Biochemist: The target is a putative DNA-binding protein from Lactobacillaceae.

Target sequence: MADEVVELNERINELFDFYRPLLTKKQATYLELYYAQDYSLGEIATQFSVSRQAVYDNLKRTAKILLGYEDKLHLIAHFQKEVALVDRLKQQVANDHPDDPQLQRLLQDFEKLVDSQ

Starting minibinder: SDEGYDRILRILENKKEELRAIRAADDDDDDDDDDEELRELRNKVLDAFIDKLERFIEQFERLSRRSS

Folding the sequences together gives this model.
């Protein structure tokens, strides 16, 4: 129960980060207010002079669109594989070159580059 | 020393080849939908990561040659 709600919020924020360029201005604005700025449905509805149901329906439809983009494009899955590659390299360097500070620094720089997306 | 560097390089090159194959695989999905915009976004993100990986490989090879 709580896991499903928490997972959805984190999932939607991740999807939004990767797929924002594909959303309309209205879709992106509603997502930003609701998921990033913690506005209620009522607050958004008042601000845009629409019903709470219209806001909810828009958010639900936008979330489904974002999930569809990931199902088609897999950009989050690819990013997770980038993170996994960095983790694998860290293990390999620790095993094979535990006392090579230049290599460790190079790997740190790569990790930062991957994390900065 | 050289064997450890070769092992790491093999991991990196295998990943690069995997990403290039994924990059190429859906370029010609025939039609359907959609979307130039979707394809462009996918290609842009994949190309950026391949570029980061290629830069890292280049720096890694330079470090490996200096140690040899």
């Amino acid at each position: 129960m709580a896991d499903e709600v928490v997972e959805l919020n984190e999932r939607i924020n991740e999807l939004f980060d990767f797929y924002r360029p594909l959303l309309t201005k209205k879709q992106a604005t509603y997502l930003e207010l609701y998921y990033a700025q913690d506005y209620s449905l009522g607050e958004i509805a008042t601000q845009f002079s629409v019903s709470r149901q219209a806001v909810y329906d828009n958010l639900k439809r936008t979330a489904k669109i974002l999930l569809g983009y990931e199902d088609k494009l897999h950009l989050i899955a690819h990013f997770q594989k980038e993170v996994a590659l960095v983790d694998r390299l860290k293990q390999q360097v620790a095993n094979d070159h535990p006392d090579d500070p230049q290599l460790q620094r190079l790997l740190q720089d790569f990790e930062k580059l991957v994390d900065s997306q | 020393s050289d064997e450890g560097y070769d092992r790491i390089l093999r991991i990196l090159e295998n990943k690069k080849e995997e990403l290039r194959a994924i990059r190429a695989a859906d370029d010609d999905d025939d039609d359907d939908d959609d979307d130039e915009e979707l394809r462009e976004l996918r290609n842009k993100v994949l190309d950026a990561f391949i570029d980061k990986l290629e830069r890292f490989i280049e720096q890694f090879e330079r470090l490996s040659r200096r140690s040899s």

All structures and effects on binding discussed here are computed, with none measured by experiment.

What does the mutation F56T, in the binder's second helix, do?

Structural biologist: It is expected to reduce affinity sharply. The original ring lies against target L106, L107 and F110, and the mutant has no reliably predicted binding mode. Threonine is probably too small and polar to cover that hydrophobic patch.

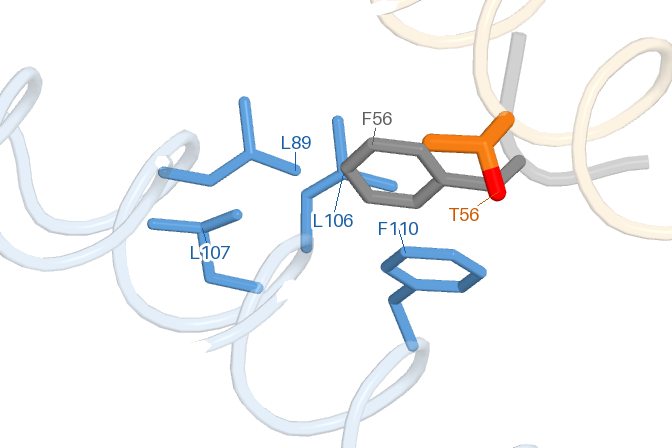
F56T beside target L89, L106, L107 and F110, with the old side chain gray, the new one orange and target residues blue. Dashes in these pictures mark polar contacts in a single prediction; only those that persist from model to model count as bonds in the text.

Biochemist: How about F56L, together with E37D in the same helix?

Structural biologist: The pair is expected to reduce affinity, and its placement on the target is uncertain. Leucine stays hydrophobic but lacks the broad ring, while aspartate shortens a side chain that reached target L22. Either could be responsible.

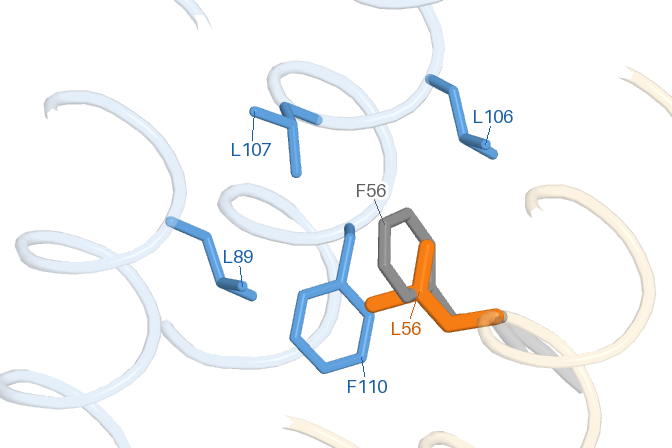
F56L with target L89, L106, L107 and F110.

Biochemist: And F60D, a turn further along than position 56?

Structural biologist: A large reduction in affinity is expected. Binder F60 rests on target L103, and with aspartate no dependable complex emerges. Putting a charge against leucine probably costs hydration without offering a compensating partner.

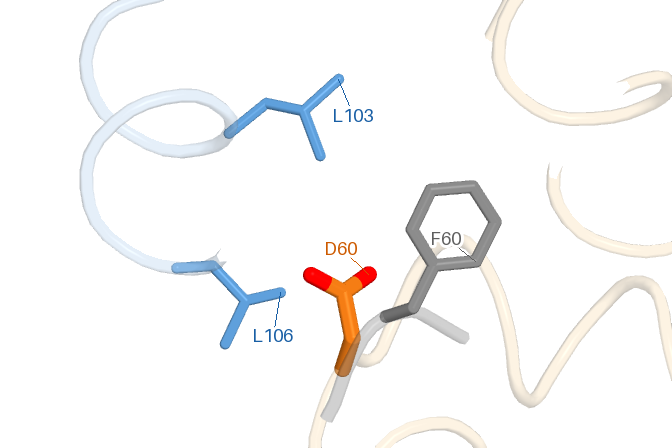
F60D, overlaid on the earlier design's pose, with target L103 and L106.

Biochemist: What happens with D34A, in the binder's acidic loop?

Structural biologist: Affinity is expected to stay about the same. Neither aspartate nor alanine keeps a lasting contact with the target, so this charge seems dispensable. The starting design remains the current lead.

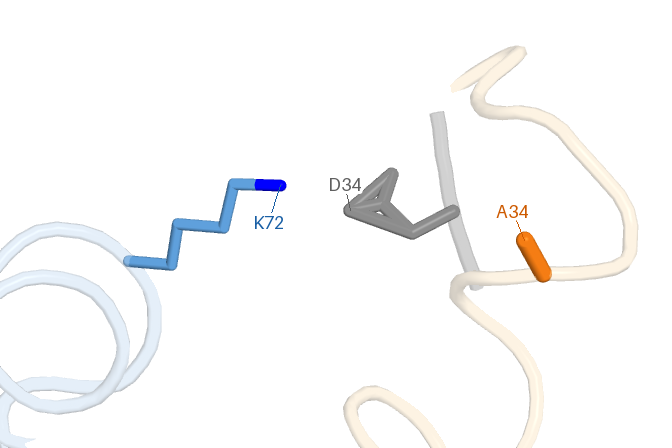
D34A near target K72.

Biochemist: What about L12D in the first helix plus V45L in the second?

Structural biologist: Together they are expected to reduce affinity greatly, and the model cannot settle on a pose. Originally, binder L12 meets target L89 and binder V45 meets target L75. A charge at the first contact is a plausible culprit, but extra bulk at the second could also hurt.

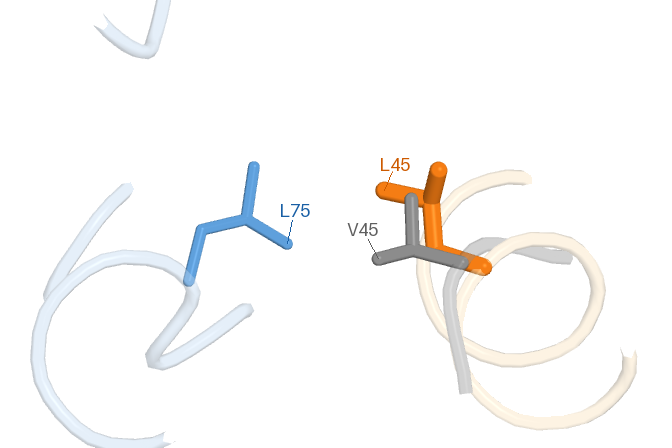
V45L next to target L75.

Biochemist: How does the binder take S1P at its N-terminus with K52D in the second helix?

Structural biologist: Expected affinity is greatly reduced, with no trustworthy placement. Binder S1 only grazes target H97, whereas K52 lies along target L113. Aspartate shortens that side chain and brings negative charge near target E82, which may be unfavorable, though the proline's part is unresolved.

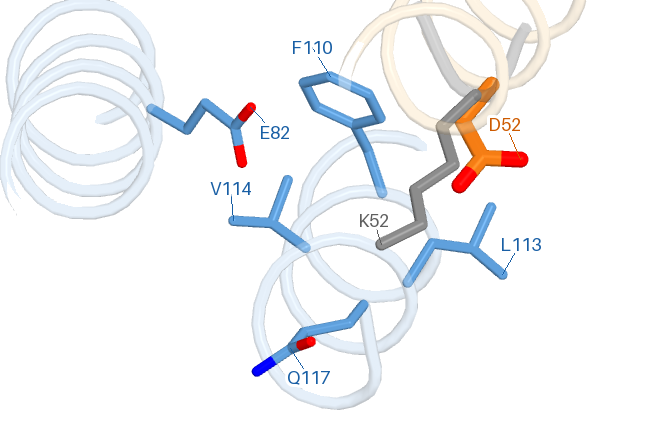
K52D among target E82, F110, L113, V114 and Q117.

Biochemist: And its neighbor, with L53Y?

Structural biologist: That is expected to reduce affinity. The leucine makes only glancing contact with target L85 and F110, and the tyrosine mutant cannot be placed with confidence. There may be little room for a ring, but such faint contacts leave the cause unclear.

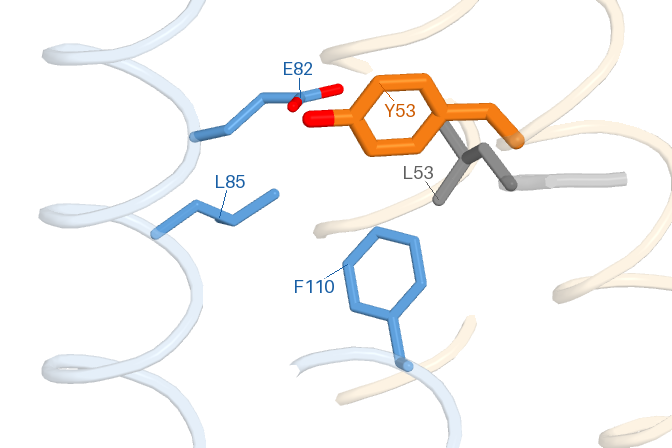
L53Y with target E82, L85 and F110.

Biochemist: What comes of an aromatic in each helix, I11W and L38Y?

Structural biologist: Reduced affinity is expected. Tryptophan keeps isoleucine's contacts with target R88 and L89 but exchanges Q92 for L85. Tyrosine keeps target Y69 and L73 but exchanges L22 for K72. Binder E37 also leaves target L22, while binder F56 gains target L89 and binder L63 gains target L106. Uncovering L22 may matter, but neither mutation can be blamed individually.

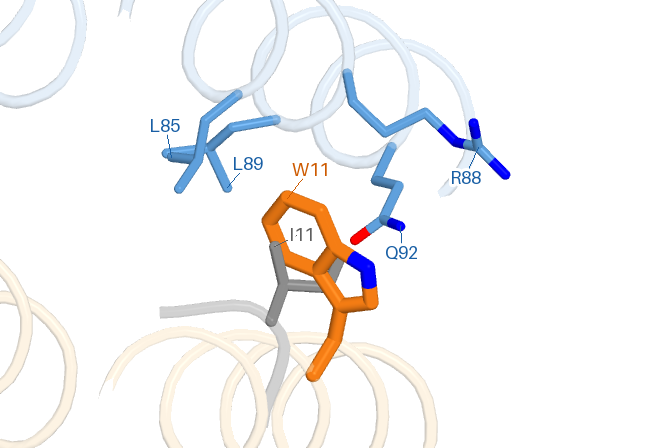
I11W alongside target L85, R88, L89 and Q92.

Biochemist: What does F56Y do?

Structural biologist: It is expected to reduce affinity severely, although it adds only a hydroxyl. The phenylalanine's fit against target L106, L107 and F110 gives way to an uncertain pose. With the threonine and leucine mutants, this suggests a site that needs a large, wholly nonpolar side chain.

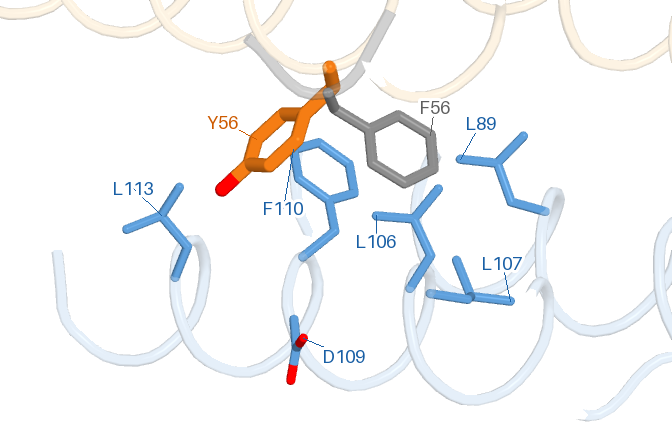
F56Y, superimposed on the earlier design's pose, with target L89, L106, L107, D109, F110 and L113.

Biochemist: How do S1Q and E37W fare together?

Structural biologist: They are expected to leave affinity essentially unchanged. Glutamine, like serine, just brushes target H97. Tryptophan gives up glutamate's contact with target L22 and only skims target Y69. Binder L38 loses target L22 and binder L41 loses target L75, but binder F49 reaches target K81 and binder K52 forms a salt bridge with target E82. Gains and losses may cancel, and the current lead stands.

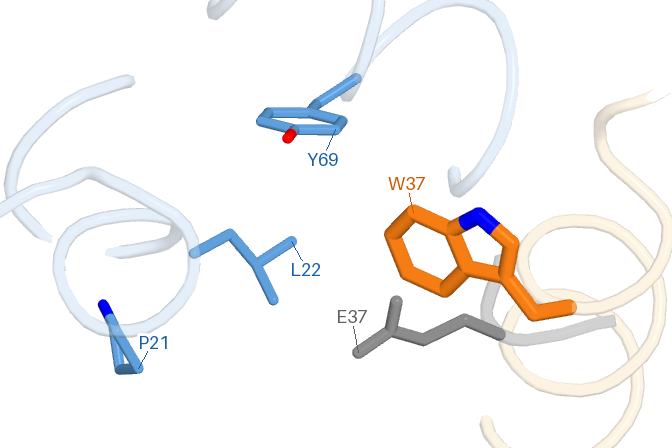
E37W near target P21, L22 and Y69.

Biochemist: And K52Q combined with F60W?

Structural biologist: A steep reduction in affinity is expected. The original residues touch target L113 and L103, respectively, but the mutant yields no convincing complex. Losing the positive charge could hurt, as could forcing in a larger ring, and this mutant cannot separate the two.

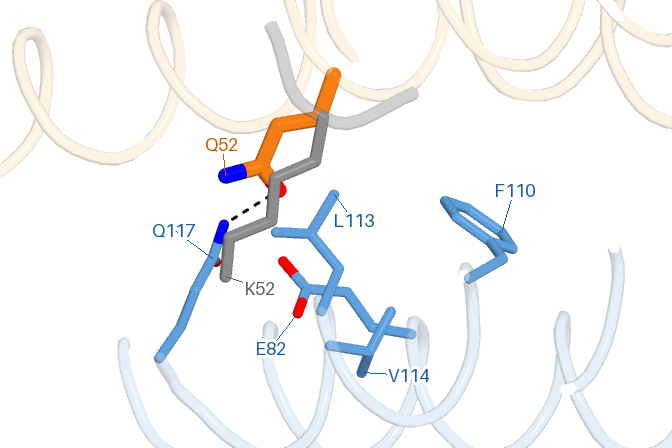
K52Q with target E82, F110, L113, V114 and Q117.

Biochemist: What about K52A alone?

Structural biologist: Alanine is expected to reduce affinity. Where lysine lies along target L113, the methyl group scarcely reaches target F110, L113 and Q117. Farther away, binder E37 loses target L22 and binder L41 loses target L75. Length, positive charge or both seem useful at position 52.

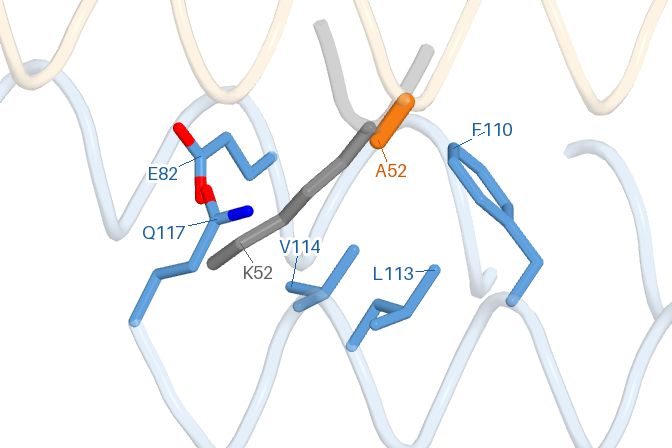
K52A facing target E82, F110, L113, V114 and Q117.

Biochemist: And K52R?

Structural biologist: Arginine is expected to enhance affinity. It keeps the contact with target L113 and adds a salt bridge to target E82 and a hydrogen bond to target Q117. Its hydrocarbon stem can cover the leucine while its guanidinium group reaches polar partners, a combination that alanine, aspartate and glutamine presumably cannot match. This mutant becomes the current lead.

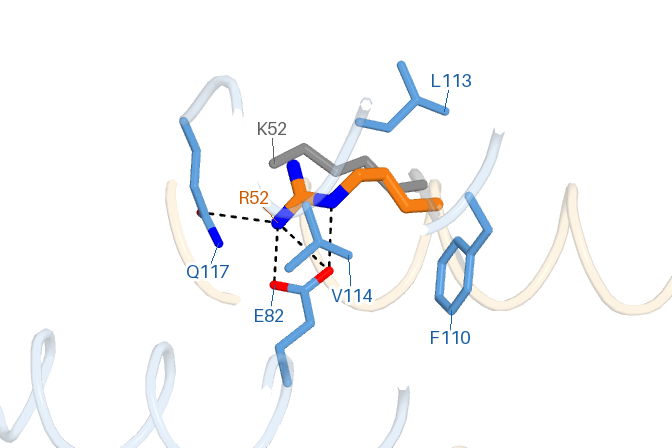
K52R surrounded by target E82, F110, L113, V114 and Q117.

Biochemist: On that background, what does V45L do by itself?

Structural biologist: Affinity is expected to be reduced. Valine sits against target L75, yet the larger leucine hardly touches it. Binder E37 and L38 both lose target L22, and binder L41 loses target L75, although binder R52 now leans on target Q117. Leucine's shape probably unsettles this end of the helix, so it may have contributed to the earlier loss with L12D too.

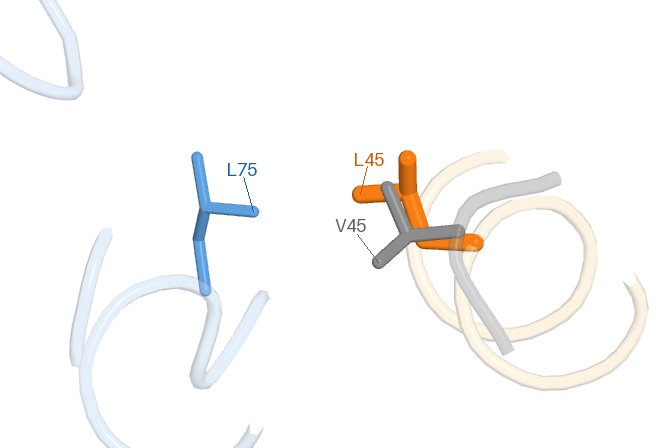
V45L and target L75.

Biochemist: What about Q59I, in the second helix?

Structural biologist: It is expected to reduce affinity drastically. Glutamine lies against target L106, and with isoleucine the binding mode becomes unreliable. A hydrophobic residue might seem a natural partner for leucine, so the contacts do not explain this. Branching close to the backbone may fit poorly.

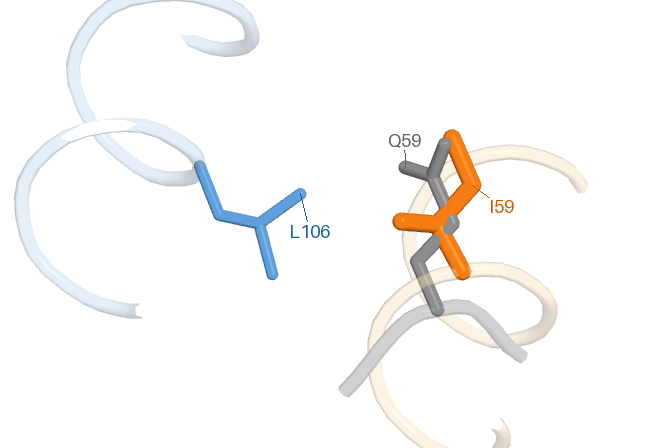
Q59I beside target L106.

Biochemist: How about D34L in the loop with L41F in the second helix?

Structural biologist: Enhanced affinity is expected. Position 34, previously without a stable contact, now rests on target K72 and L73. Phenylalanine keeps the contacts of binder L41 with target L22 and L75 and extends to target Y19 and P21. Binder F49 shifts from target E82 to H78 and F79. Binder Y5 gains target L103 but loses a backbone hydrogen bond to target H97, and binder I11 leaves target Q92.

Broader hydrophobic coverage is the likely benefit. The neutral D34A suggests that removing that charge is not enough, but the credit cannot be divided. Both mutations join K52R in the current lead.

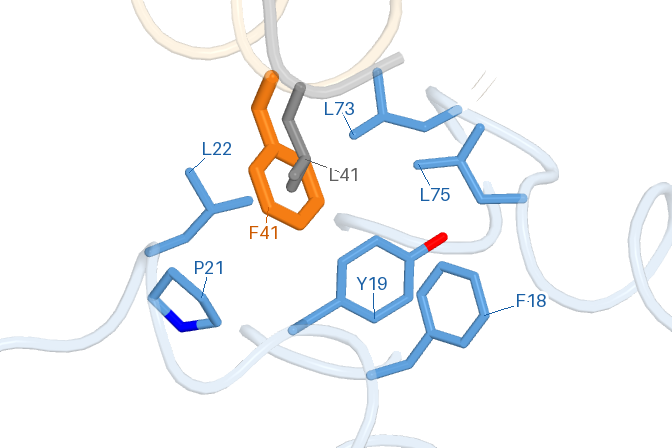
L41F amid target F18, Y19, P21, L22, L73 and L75.

Biochemist: And K15N in the first helix with L63I in the second?

Structural biologist: This combination is expected to enhance affinity. Asparagine touches target L85, as lysine does. Isoleucine keeps target Q102 but trades L103 for L106. Binder F56 gains target L89, while binder Y5 lets go of target L103. The helices may seat more snugly, though these small shifts do not clearly explain the gain or assign it to either mutation. Both are carried forward.

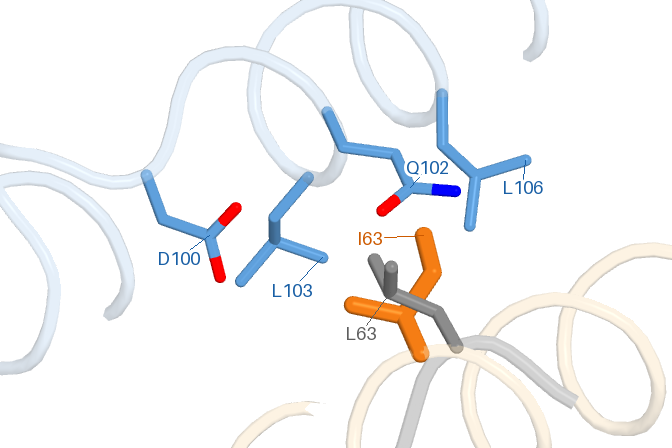
L63I with target D100, Q102, L103 and L106.

Biochemist: Which design comes out best overall?

Structural biologist: That latest one, carrying K15N, D34L, L41F, K52R and L63I. It is expected to enhance affinity greatly over the start, and its interface is predicted with confidence.

Final sequence: SDEGYDRILRILENNKEELRAIRAADDDDDDDDLDEELREFRNKVLDAFIDRLERFIEQFERISRRSS

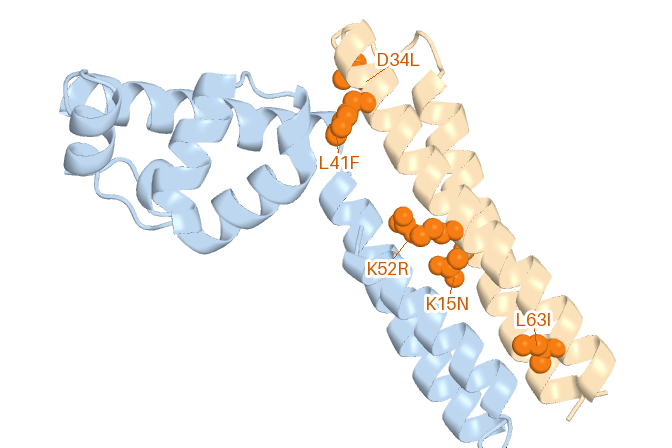
The whole final complex, with the target pale blue, the binder pale orange and side chains that differ from the start as orange spheres.

Biochemist: So what does this target want from a binder?

Structural biologist: The predictions favor a long, well-fitted hydrophobic face with polar partners along its edge. On the binder's second helix, that means phenylalanine at 56 against target L89, L106, L107 and F110, and at 60 against target L103. Binder F49 covers target F18, H78 and F79. Position 52 favors arginine, pairing with target E82 while lying over F110 and L113. Compact valine suits position 45 beside target L75, and glutamine suits 59 beside target L106.

Binder L34 and F41, favored as a pair, join L38 in covering the patch around target Y19, L22, L73 and L75. Binder N15 and I63 are also supported only as a pair.

On the first helix, binder I8, I11 and L12 provide nonpolar contacts along target R88, L89, Q92 and V93. Binder R7 and E18 form salt bridges with target D96 and K81, and binder Y5 hydrogen-bonds to target H97 and D100, though no mutant tests these polar links directly.

The predictions argue against placing acids on the target's leucines, shrinking F56 or giving it a hydroxyl, and shortening position 52. They also discourage adding bulk or hydrophobicity indiscriminately, as V45L, L53Y and Q59I show: the side chain's shape has to suit the site.